Client: The target is ferrous iron transport protein A, with this sequence: MMISLADLEEGEKARIVSIRGGFGFVRNLRARGIREEKIVEIVAKHPLRGPVVISIDGREMSIGRGMAEKIFVERI

My starting binder is an antibody Fv: VH: QITLKESGPTLVKPTQTLTLTCTVSGFSLTSYDVHWIRQPPGKALEWLGVIDIDGYAGYNAAFMSRLTITKDNSKNQVVLTMNNMDPVDTATYYCARDPSGGNYFDYWGQGTLVTVSS VL: DIQMTQSPSSLSASVGDRVTITCKASQDVFLWVAWYQQKPGKAPKLLIYDTSKRHTGVPDRFSGSGYGTDFTFTISSLQPEDIATYFCQQDNEIPLTFGQGTKLEIK

In silico complex, binder last:
């Protein structure tokens, strides 16, 4: 079942299956290592729809909630 | 109020280069991706490529060797250039707006029929 | 490339009938399917995006459903103005690809 990355809870892991957005948006995410088939973990979610901290390949990064809403995943 | 309009030659000889211009109104090329799609007579639509808000182009691999898409944001123009035209390239050519980067098209130009014939 | 196989290729129905058109993707496209209406000599018009969401101004009689590889487009009660060709499109990956279309006629 595909869900938005923004809908995962802290500590959950999932596989990225689709990234929705314009070509520039998708290209910039992929350059940062956010791409299809990668395993992503939610490390923290800031309150009041704040940023989401994720981990991919052992590296943590912060992304906006709006960006996370455009990244689609399947739970492992 | 949102419009796209294709302009350019309607008859091209084999081996010639086709240049089509899409003139847009009612939205900014810095805010929306624009795509080129064609439809051969009686056949399915074929996606050709896109130019994004930052001016980066993406292409259908089948046309990549002879296709260039560029734009001029200040002129509200997107330009398709396709080299080495062949009779099989006869089609109606459309430009279309992608409203959210979802790769679906809420506004289309009226289309222009390009015939490739001796 | 993802092939979109649409059926039937044509159909004839009466005003008020329920019309169903299907589209099969050659690989998983999740929810990323759109449906268009095209009348002769005109550009396509967006009806449905993200499988089931109606575009602004599209009448309620048009609907869509599906997931993965199997998608359905439905007109709940056919109207005379619905005479057109209907296309599905996958927008999961480039190249974006379209079904061959279904020509809908009124009996």
């Amino acid at each position: 079942m595909m869900i938005s990355l923004a809908d995962l809870e802290e500590g959950e892991k999932a596989r990225i299956v689709s990234i929705r957005g314009g070509f520039g948006f998708v290209r910039n995410l992929r350059a940062r290592g956010i791409r299809e088939e990668k395993i992503v973990e939610i490390v923290a979610k800031h309150p009041l729809r704040g940023p989401v901290v994720i981990s991919i390949d052992g590296r943590e990064m912060s992304i906006g909630r709006g960006m996370a809403e455009k990244i689609f995943v399947e739970r492992i | 109020q949102i419009t796209l309009k294709e302009s350019g030659p309607t008859l091209v000889k084999p081996t010639q280069t086709l240049t089509l211009t899409c003139t847009v109104s009612g939205f900014s090329l810095t805010s929306y991706d624009v795509h080129w799609i064609r439809q051969p007579p009686g056949k399915a639509l074929e996606w050709l490529g896109v130019i994004d808000i930052d001016g980066y182009a993406g292409y259908n691999a089948a046309f990549m060797s002879r296709l260039t898409i560029t734009k001029d944001n200040s002129k509200n123009q997107v330009v398709l250039t396709m080299n080495n035209m062949d009779p099989v390239d006869t089609a109606t050519y459309y430009c279309a707006r992608d409203p959210s980067g979802g790769n679906y098209f809420d506004y289309w130009g009226q289309g222009t029929l390009v015939t490739v014939s001796s | 490339d993802i092939q979109m196989t649409q059926s039937p290729s044509s159909l004839s129905a009466s005003v008020g009938d329920r019309v169903t058109i299907t589209c099969k993707a050659s690989q998983d496209v999740f929810l990323w399917v759109a449906w268009y209406q095209q009348k002769p000599g005109k550009a396509p018009k967006l009806l449905i995006y993200d499988t089931s969401k109606r575009h602004t101004g599209v009448p309620d009689r048009f609907s869509g459903s599906g997931y993965g590889t199997d998608f359905t487009f439905t007109i709940s009660s056919l109207q005379p103005e619905d005479i057109a060709t209907y296309f599905c499109q996958q927008d999961n990956e480039i190249p974006l690809t379209f079904g061959q279309g279904t020509k809908l006629e009124i009996k």

How does it sit on the target?

Consultant: The structures here are computed, so every effect on binding is a prediction rather than a measurement. Numbering runs sequentially along each chain, without an antibody scheme.

The Fv covers a strand, a short loop and the start of a helix. On the helix, target Phe23 lies against heavy-chain Trp47, Val50 and Asp52 and light-chain Ile94. Heavy-chain Asp33 and Asp52 hydrogen-bond to the target backbone at Phe23 and Gly24, respectively, and heavy-chain Tyr56 rests on target Arg27.

In the loop, target Arg20 forms salt bridges with light-chain Asp50 and Asp91, and hydrogen bonds with the backbones of that Asp91 and heavy-chain Gly102. Heavy-chain Gly101 shares a backbone hydrogen bond with target Gly21. Toward the strand, light-chain Phe30 covers target Met2 and Val17, and light-chain Leu31 also meets Met2. Light-chain Trp32 lies across target Met2, Ser18, Arg20 and Phe72, hydrogen-bonding to the serine.

Client: What happens with heavy-chain N103Q plus light-chain F30L and N92R?

Consultant: This design far outperforms the start in silico and becomes the reference, the design that mutations are added to and judged against. Light-chain Arg92 hydrogen-bonds to the backbone of target Val17, whereas the asparagine only grazes target Ser18 and Arg20. Light-chain Leu30 keeps the phenylalanine's partners, and heavy-chain Gln103 extends a faint contact with target Phe23 along the loop. Heavy-chain Asp52 trades its hydrogen bond to target Gly24 for packing, and heavy-chain Gly102 loses its bond to target Arg20. The arginine's new bond may help, but the three mutations share the credit.

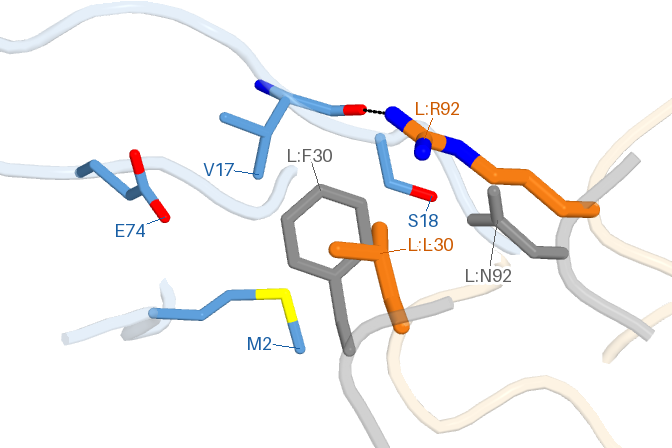
Light-chain F30L and N92R by target Met2, Val17, Ser18 and Glu74, with old side chains gray, new ones orange and target residues blue. Each close-up shows one of several predicted models, with close polar atoms joined by dashes; some don't hold up in repeat predictions, and the text doesn't count them.

Client: What about heavy-chain Y104M?

Consultant: It underperforms the reference in silico. The tyrosine in CDR-H3 brushes target Arg20, while methionine finds no lasting contact, although heavy-chain Tyr56 gains packing against target Phe23. The ring may help support its own loop.

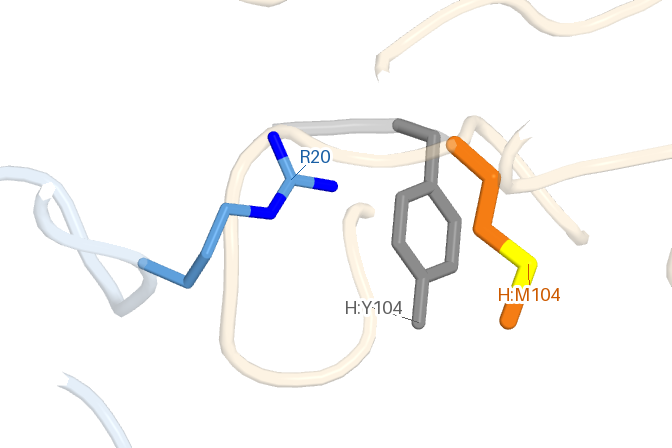
Heavy-chain Y104M beside target Arg20.

Client: And heavy-chain G102T, in the same loop?

Consultant: That underperforms in silico by a wide margin. The glycine skims target Arg20, Gly21 and Gly22. Threonine makes a backbone hydrogen bond to Arg20, but heavy-chain Asp33 loses its bond to target Phe23, and heavy-chain Asp52 loses both its packing against target Gly24 and a salt bridge with target Arg27. A branched residue here may shift the heavy chain against the helix.

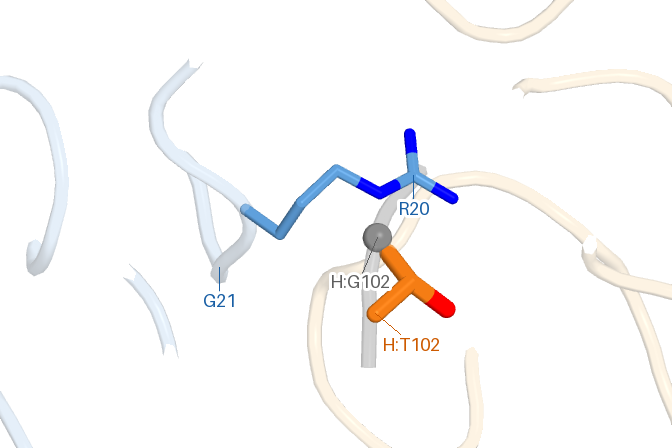
Heavy-chain G102T with target Arg20 and Gly21.

Client: Suppose heavy-chain S31D and D98A accompany G102T.

Consultant: The combination also greatly underperforms in silico. Heavy-chain positions 31 and 98 have no stable contact with the target before or after. Thr102 gives up the glycine's light contacts, and the bond from heavy-chain Asp33 to target Phe23 is again missing. The threonine could account for this, leaving the other mutations' effects unclear.

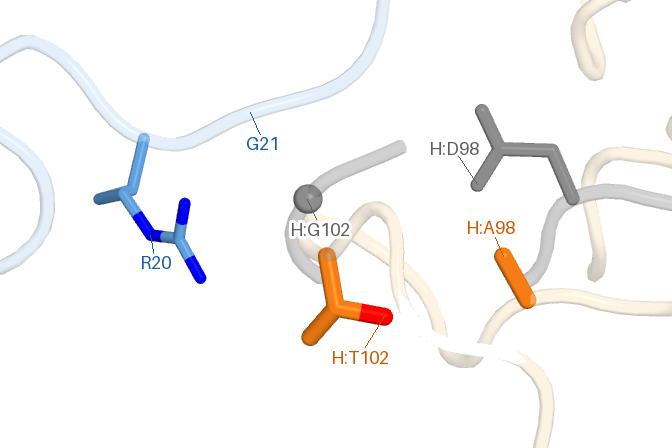
Heavy-chain G102T and D98A, shown with target Arg20 and Gly21.

Client: How does heavy-chain G58F fare in CDR-H2?

Consultant: In silico, it underperforms. Phenylalanine packs against target Phe23, which the glycine hardly reaches. Heavy-chain Gln103 and light-chain Ile94 also close on that ring, and heavy-chain Asp54 gains a salt bridge with target Arg27. These added contacts don't explain the result, and the glycine stays.

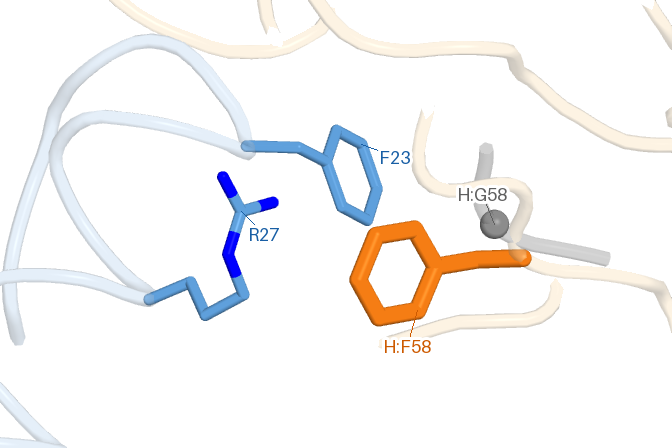
Heavy-chain G58F near target Phe23 and Arg27.

Client: What does light-chain L30N do?

Consultant: It underperforms sharply in silico. Leucine in CDR-L1 covers target Met2 and Val17, but with asparagine the Fv cannot be placed reliably, so its contacts are unknown. Since phenylalanine and leucine both sit on this hydrophobic patch, I infer that a small polar amide suits it poorly.

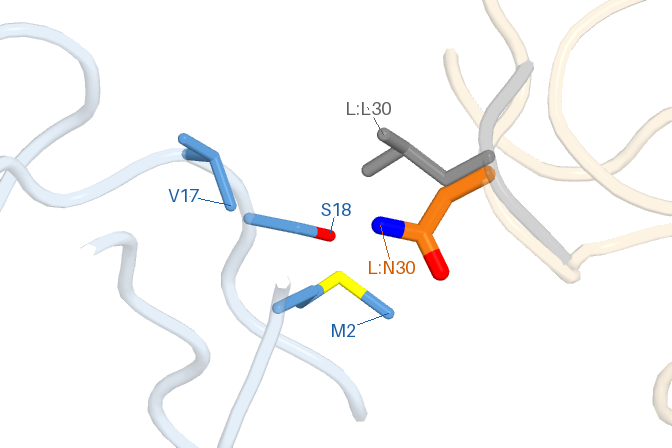
Light-chain L30N overlaid on the reference pose, with target Met2, Val17 and Ser18.

Client: And light-chain D91E, in CDR-L3?

Consultant: The design underperforms the reference in silico. Glutamate keeps the salt bridge with target Arg20 but loses the aspartate's backbone hydrogen bond to it. Heavy-chain Asp52, Gly101 and Gly102 regain their starting hydrogen bonds without making up the difference. The charge is unchanged, so side-chain length probably matters in seating the arginine.

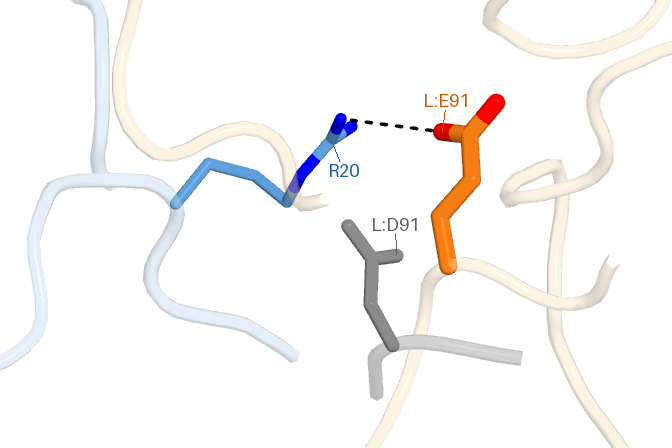
Light-chain D91E next to target Arg20.

Client: Take heavy-chain D33Y and S100N with light-chain D50L.

Consultant: Together they underperform heavily in silico, and no dependable pose emerges. In the reference, heavy-chain Asp33 bonds to the backbone of target Phe23, heavy-chain Ser100 grazes the target's loop glycines, and light-chain Asp50 pairs with target Arg20. Removing both carboxylates plausibly costs polar anchors, though no single mutation can be blamed.

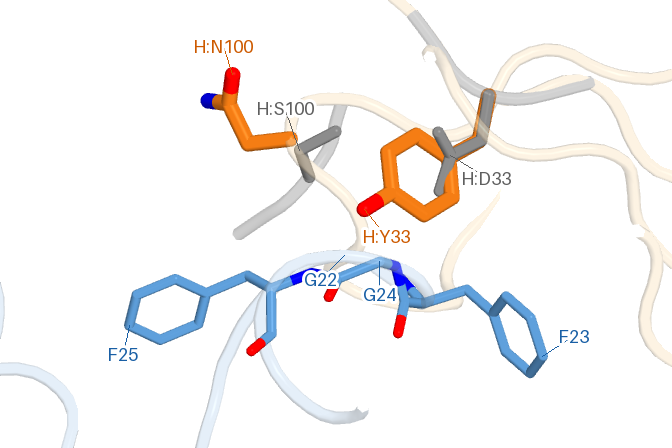
Heavy-chain D33Y and S100N superimposed on the reference pose, with target Gly22, Phe23, Gly24 and Phe25.

Client: What of heavy-chain Y56E with light-chain L30M and W32A?

Consultant: This set far underperforms in silico, with a placement too uncertain to read. It removes the heavy-chain ring resting on target Arg27, alters the light-chain contact with target Met2 and Val17, and strips away the tryptophan spanning target Met2, Ser18, Arg20 and Phe72. Alanine cannot cover the same surface as an indole, but its share of the loss is unknown.

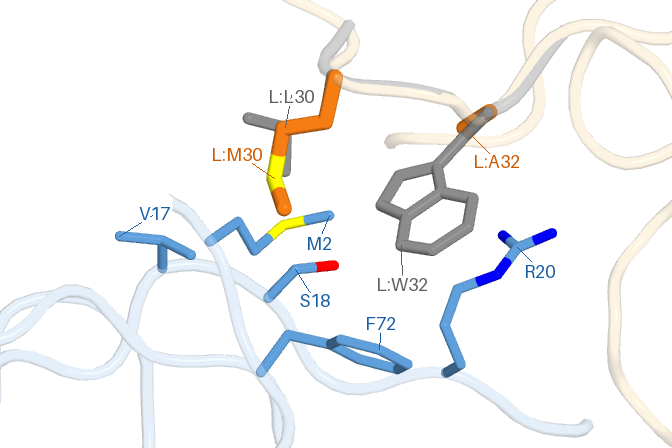
Light-chain W32A and L30M laid onto the reference pose, with target Met2, Val17, Ser18, Arg20 and Phe72.

Client: How about heavy-chain D52S?

Consultant: It outperforms the reference in silico and is carried forward. The aspartate in CDR-H2 packs against target Phe23 and Gly24 and forms a salt bridge with target Arg27, while serine only brushes the first two. The contacts alone don't explain the gain. Perhaps a small neutral group is easier to shield from water beside the phenyl ring than a carboxylate is.

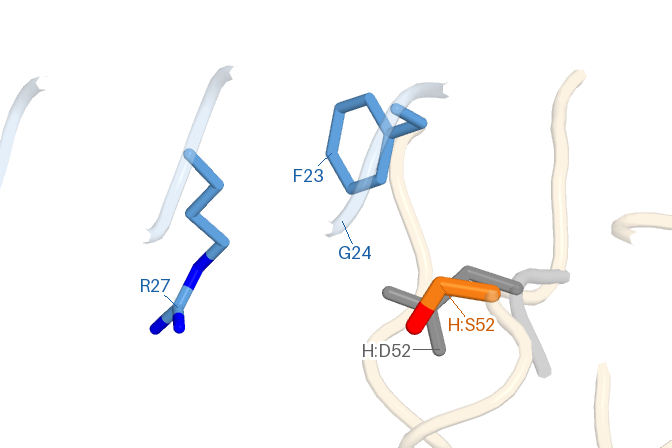
Heavy-chain D52S by target Phe23, Gly24 and Arg27.

Client: With that serine in place, what does light-chain D91F give?

Consultant: A design that strongly underperforms in silico. Both the salt bridge and the backbone hydrogen bond to target Arg20 disappear, leaving a glancing contact, although heavy-chain Ser52 settles against target Phe23. Alongside D91E, this suggests that the position needs both negative charge and short reach.

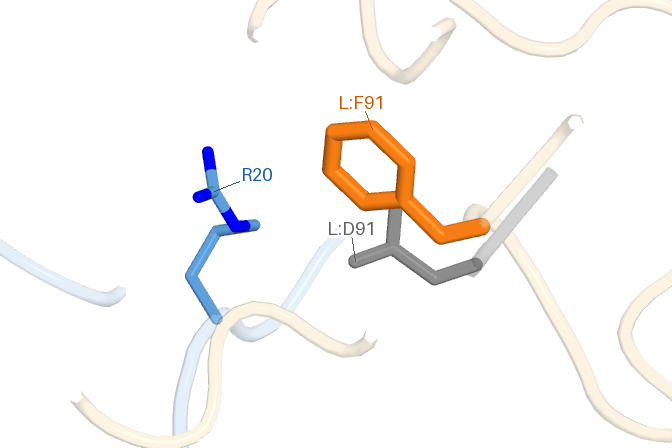
Light-chain D91F beside target Arg20.

Client: And heavy-chain G102T on this reference?

Consultant: Here too it underperforms greatly in silico. Where glycine only skims the target loop, threonine packs against target Arg20 and bonds to it through the backbone, and heavy-chain Gly101 gains a backbone bond with target Gly22. The cost isn't visible in these contacts. Glycine may allow a loop shape that threonine strains to adopt.

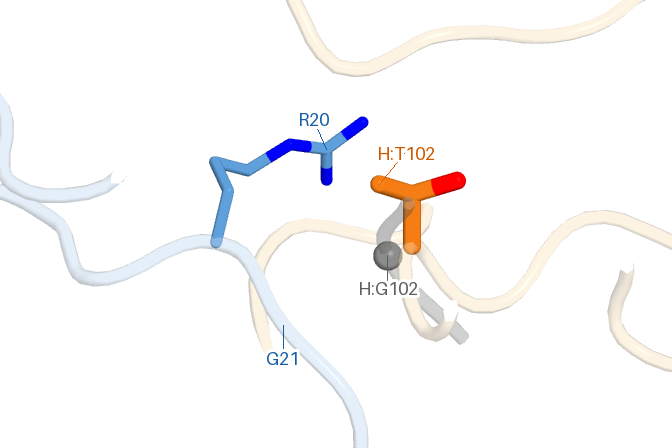
Heavy-chain G102T alongside target Arg20 and Gly21.

Client: What comes of heavy-chain Y104E?

Consultant: Glutamate underperforms tyrosine in silico. It likewise only grazes target Arg20, forming no salt bridge. Heavy-chain Ser52 gains packing against target Phe23, and heavy-chain Gly101 and Gly102 gain hydrogen bonds to the target loop. With methionine also falling short, a structural role for the ring seems plausible.

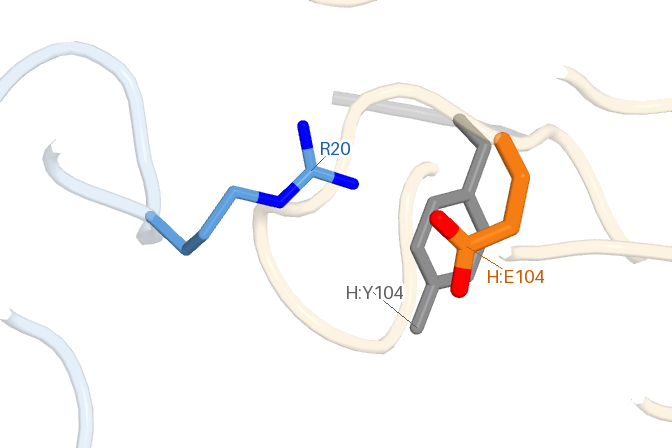
Heavy-chain Y104E near target Arg20.

Client: Consider heavy-chain D54N and G102A with light-chain D50R.

Consultant: In silico this underperforms by a long way, and it yields no trustworthy pose. In the reference, heavy-chain Asp54 hydrogen-bonds to target Asn28, heavy-chain Gly102 skims the target loop, and light-chain Asp50 pairs with target Arg20. An arginine facing Arg20 could repel it, and alanine could constrain CDR-H3, but the effects can't be separated.

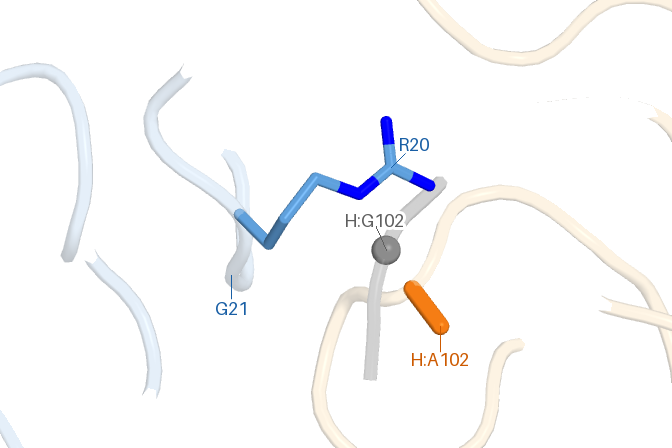
Heavy-chain G102A with target Arg20 and Gly21.

Client: What about heavy-chain D54E?

Consultant: This one outperforms in silico and becomes the reference. The aspartate's hydrogen bond to target Asn28 gives way to glutamate packing against target Gly24, and heavy-chain Ser52 now rests on target Phe23. The extra methylene may let CDR-H2 fit the start of the helix more closely, where glycine leaves the backbone exposed.

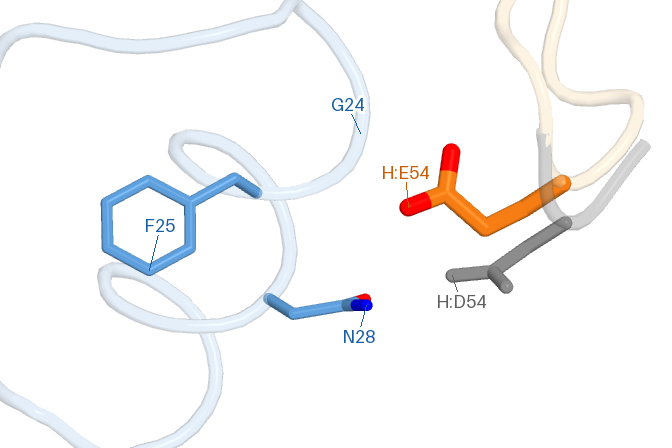
Heavy-chain D54E by target Gly24, Phe25 and Asn28.

Client: How do heavy-chain S100Y, G101Q and G102R do together?

Consultant: They underperform the new reference severely in silico. All three original residues lightly touch the target loop. Heavy-chain Tyr100 loses that touch, Gln101 makes a backbone hydrogen bond with target Gly21, and Arg102 only brushes target Arg20 through Gly22. The larger side chains add no firm contact of their own and may restrict CDR-H3.

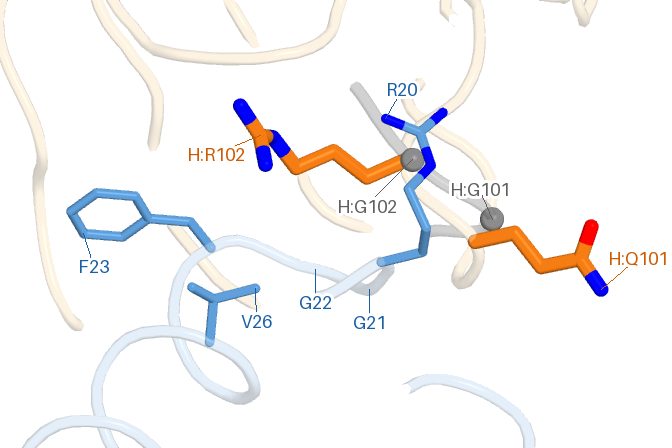
Heavy-chain G101Q and G102R with target Arg20, Gly21, Gly22, Phe23 and Val26.

Client: And heavy-chain G58L with light-chain W32Q and I94Y?

Consultant: That design far underperforms in silico, and its position on the target is unresolved. Heavy-chain Gly58 and light-chain Ile94 only graze target Phe23 in the reference, so larger residues might crowd it. Glutamine is also unlikely to reproduce the tryptophan's packing over target Met2, Arg20 and Phe72, even if it could bond to target Ser18. Any of these may contribute.

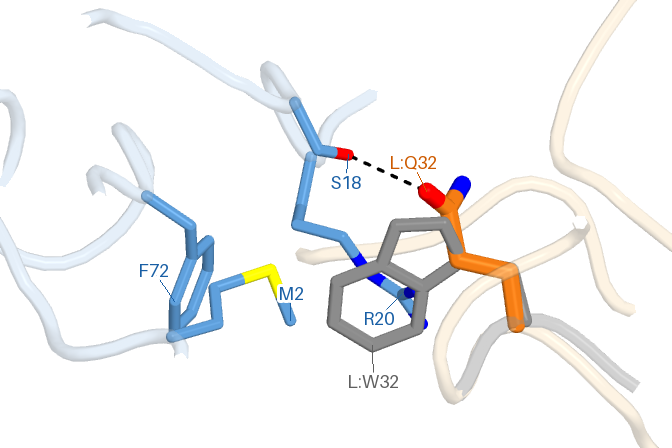
Light-chain W32Q amid target Met2, Ser18, Arg20 and Phe72.

Client: What happens with heavy-chain G101S plus light-chain L30N and W32R?

Consultant: It underperforms in silico by a large margin. Heavy-chain Ser101 skims the target loop much as glycine does, while light-chain Asn30 loosens the leucine's contact with target Met2. Light-chain Arg32 keeps the bond to target Ser18 and adds one to the backbone of target Ile19, but loses the packing against target Met2 and Phe72 and puts positive charge beside target Arg20.

Light-chain Asp91 loses both links to that arginine, and light-chain Leu31 leaves Met2. New links from heavy-chain Ser100 to target Gly22 and light-chain Arg92 to target Glu37 don't compensate. Repulsion may contribute, though L30N is already costly alone.

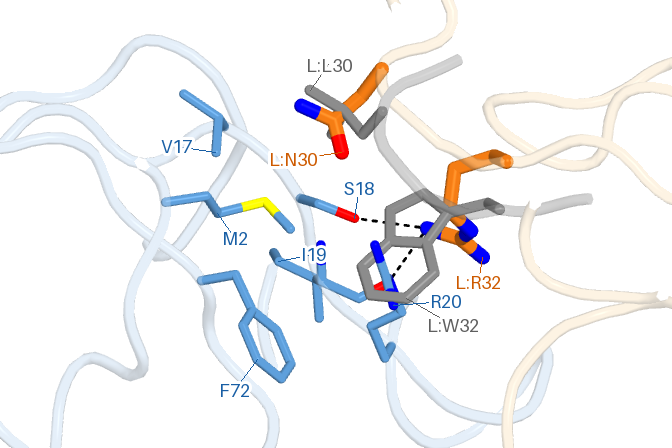
Light-chain W32R and L30N with target Met2, Val17, Ser18, Ile19, Arg20 and Phe72.

Client: Which design comes out best overall?

Consultant: The one carrying heavy-chain D52S, D54E and N103Q with light-chain F30L and N92R. It far outperforms the start in silico, and its interface is predicted with confidence.

Its sequence is: VH: QITLKESGPTLVKPTQTLTLTCTVSGFSLTSYDVHWIRQPPGKALEWLGVISIEGYAGYNAAFMSRLTITKDNSKNQVVLTMNNMDPVDTATYYCARDPSGGQYFDYWGQGTLVTVSS VL: DIQMTQSPSSLSASVGDRVTITCKASQDVLLWVAWYQQKPGKAPKLLIYDTSKRHTGVPDRFSGSGYGTDFTFTISSLQPEDIATYFCQQDREIPLTFGQGTKLEIK

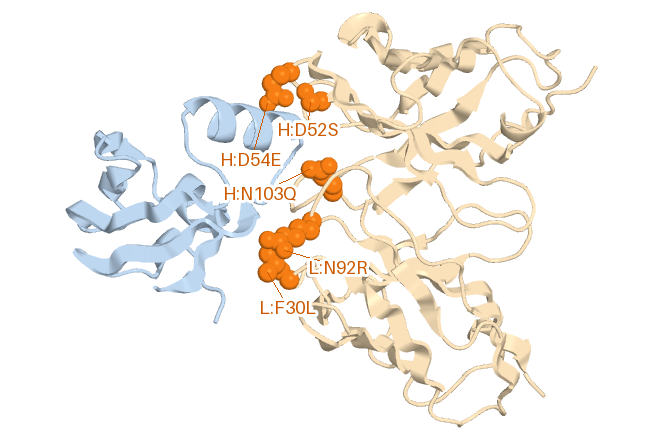
The whole final complex, with the target pale blue, the binder pale orange and side chains that differ from the start as orange spheres.

Client: So what does this target want from a binder?

Consultant: The predictions favor holding target Arg20 with aspartates at light-chain positions 50 and 91, with the most direct evidence for Asp91. Beside them, they favor light-chain Trp32 spanning target Met2, Ser18, Arg20 and Phe72, hydrophobic light-chain Leu30 and Leu31 over Met2, and light-chain Arg92 reaching the backbone of target Val17.

At the helix, the favored design has heavy-chain Asp33 bonding to the backbone of target Phe23, and heavy-chain Val50, a small neutral Ser52 and aromatic Tyr56 around that residue. Heavy-chain Glu54 lies against target Gly24. Heavy-chain Gly58, Gly102 and Tyr104 are worth keeping despite their faint contacts.

The predictions argue against asparagine on the hydrophobic patch, a longer or uncharged replacement for light-chain Asp91, and added bulk at heavy-chain Gly102. Replacing light-chain Trp32 or putting positive charge near target Arg20 also looks unfavorable, though only combined mutations show it. Extra contacts alone are a poor guide to predicted binding here, since several designs gain them and still underperform.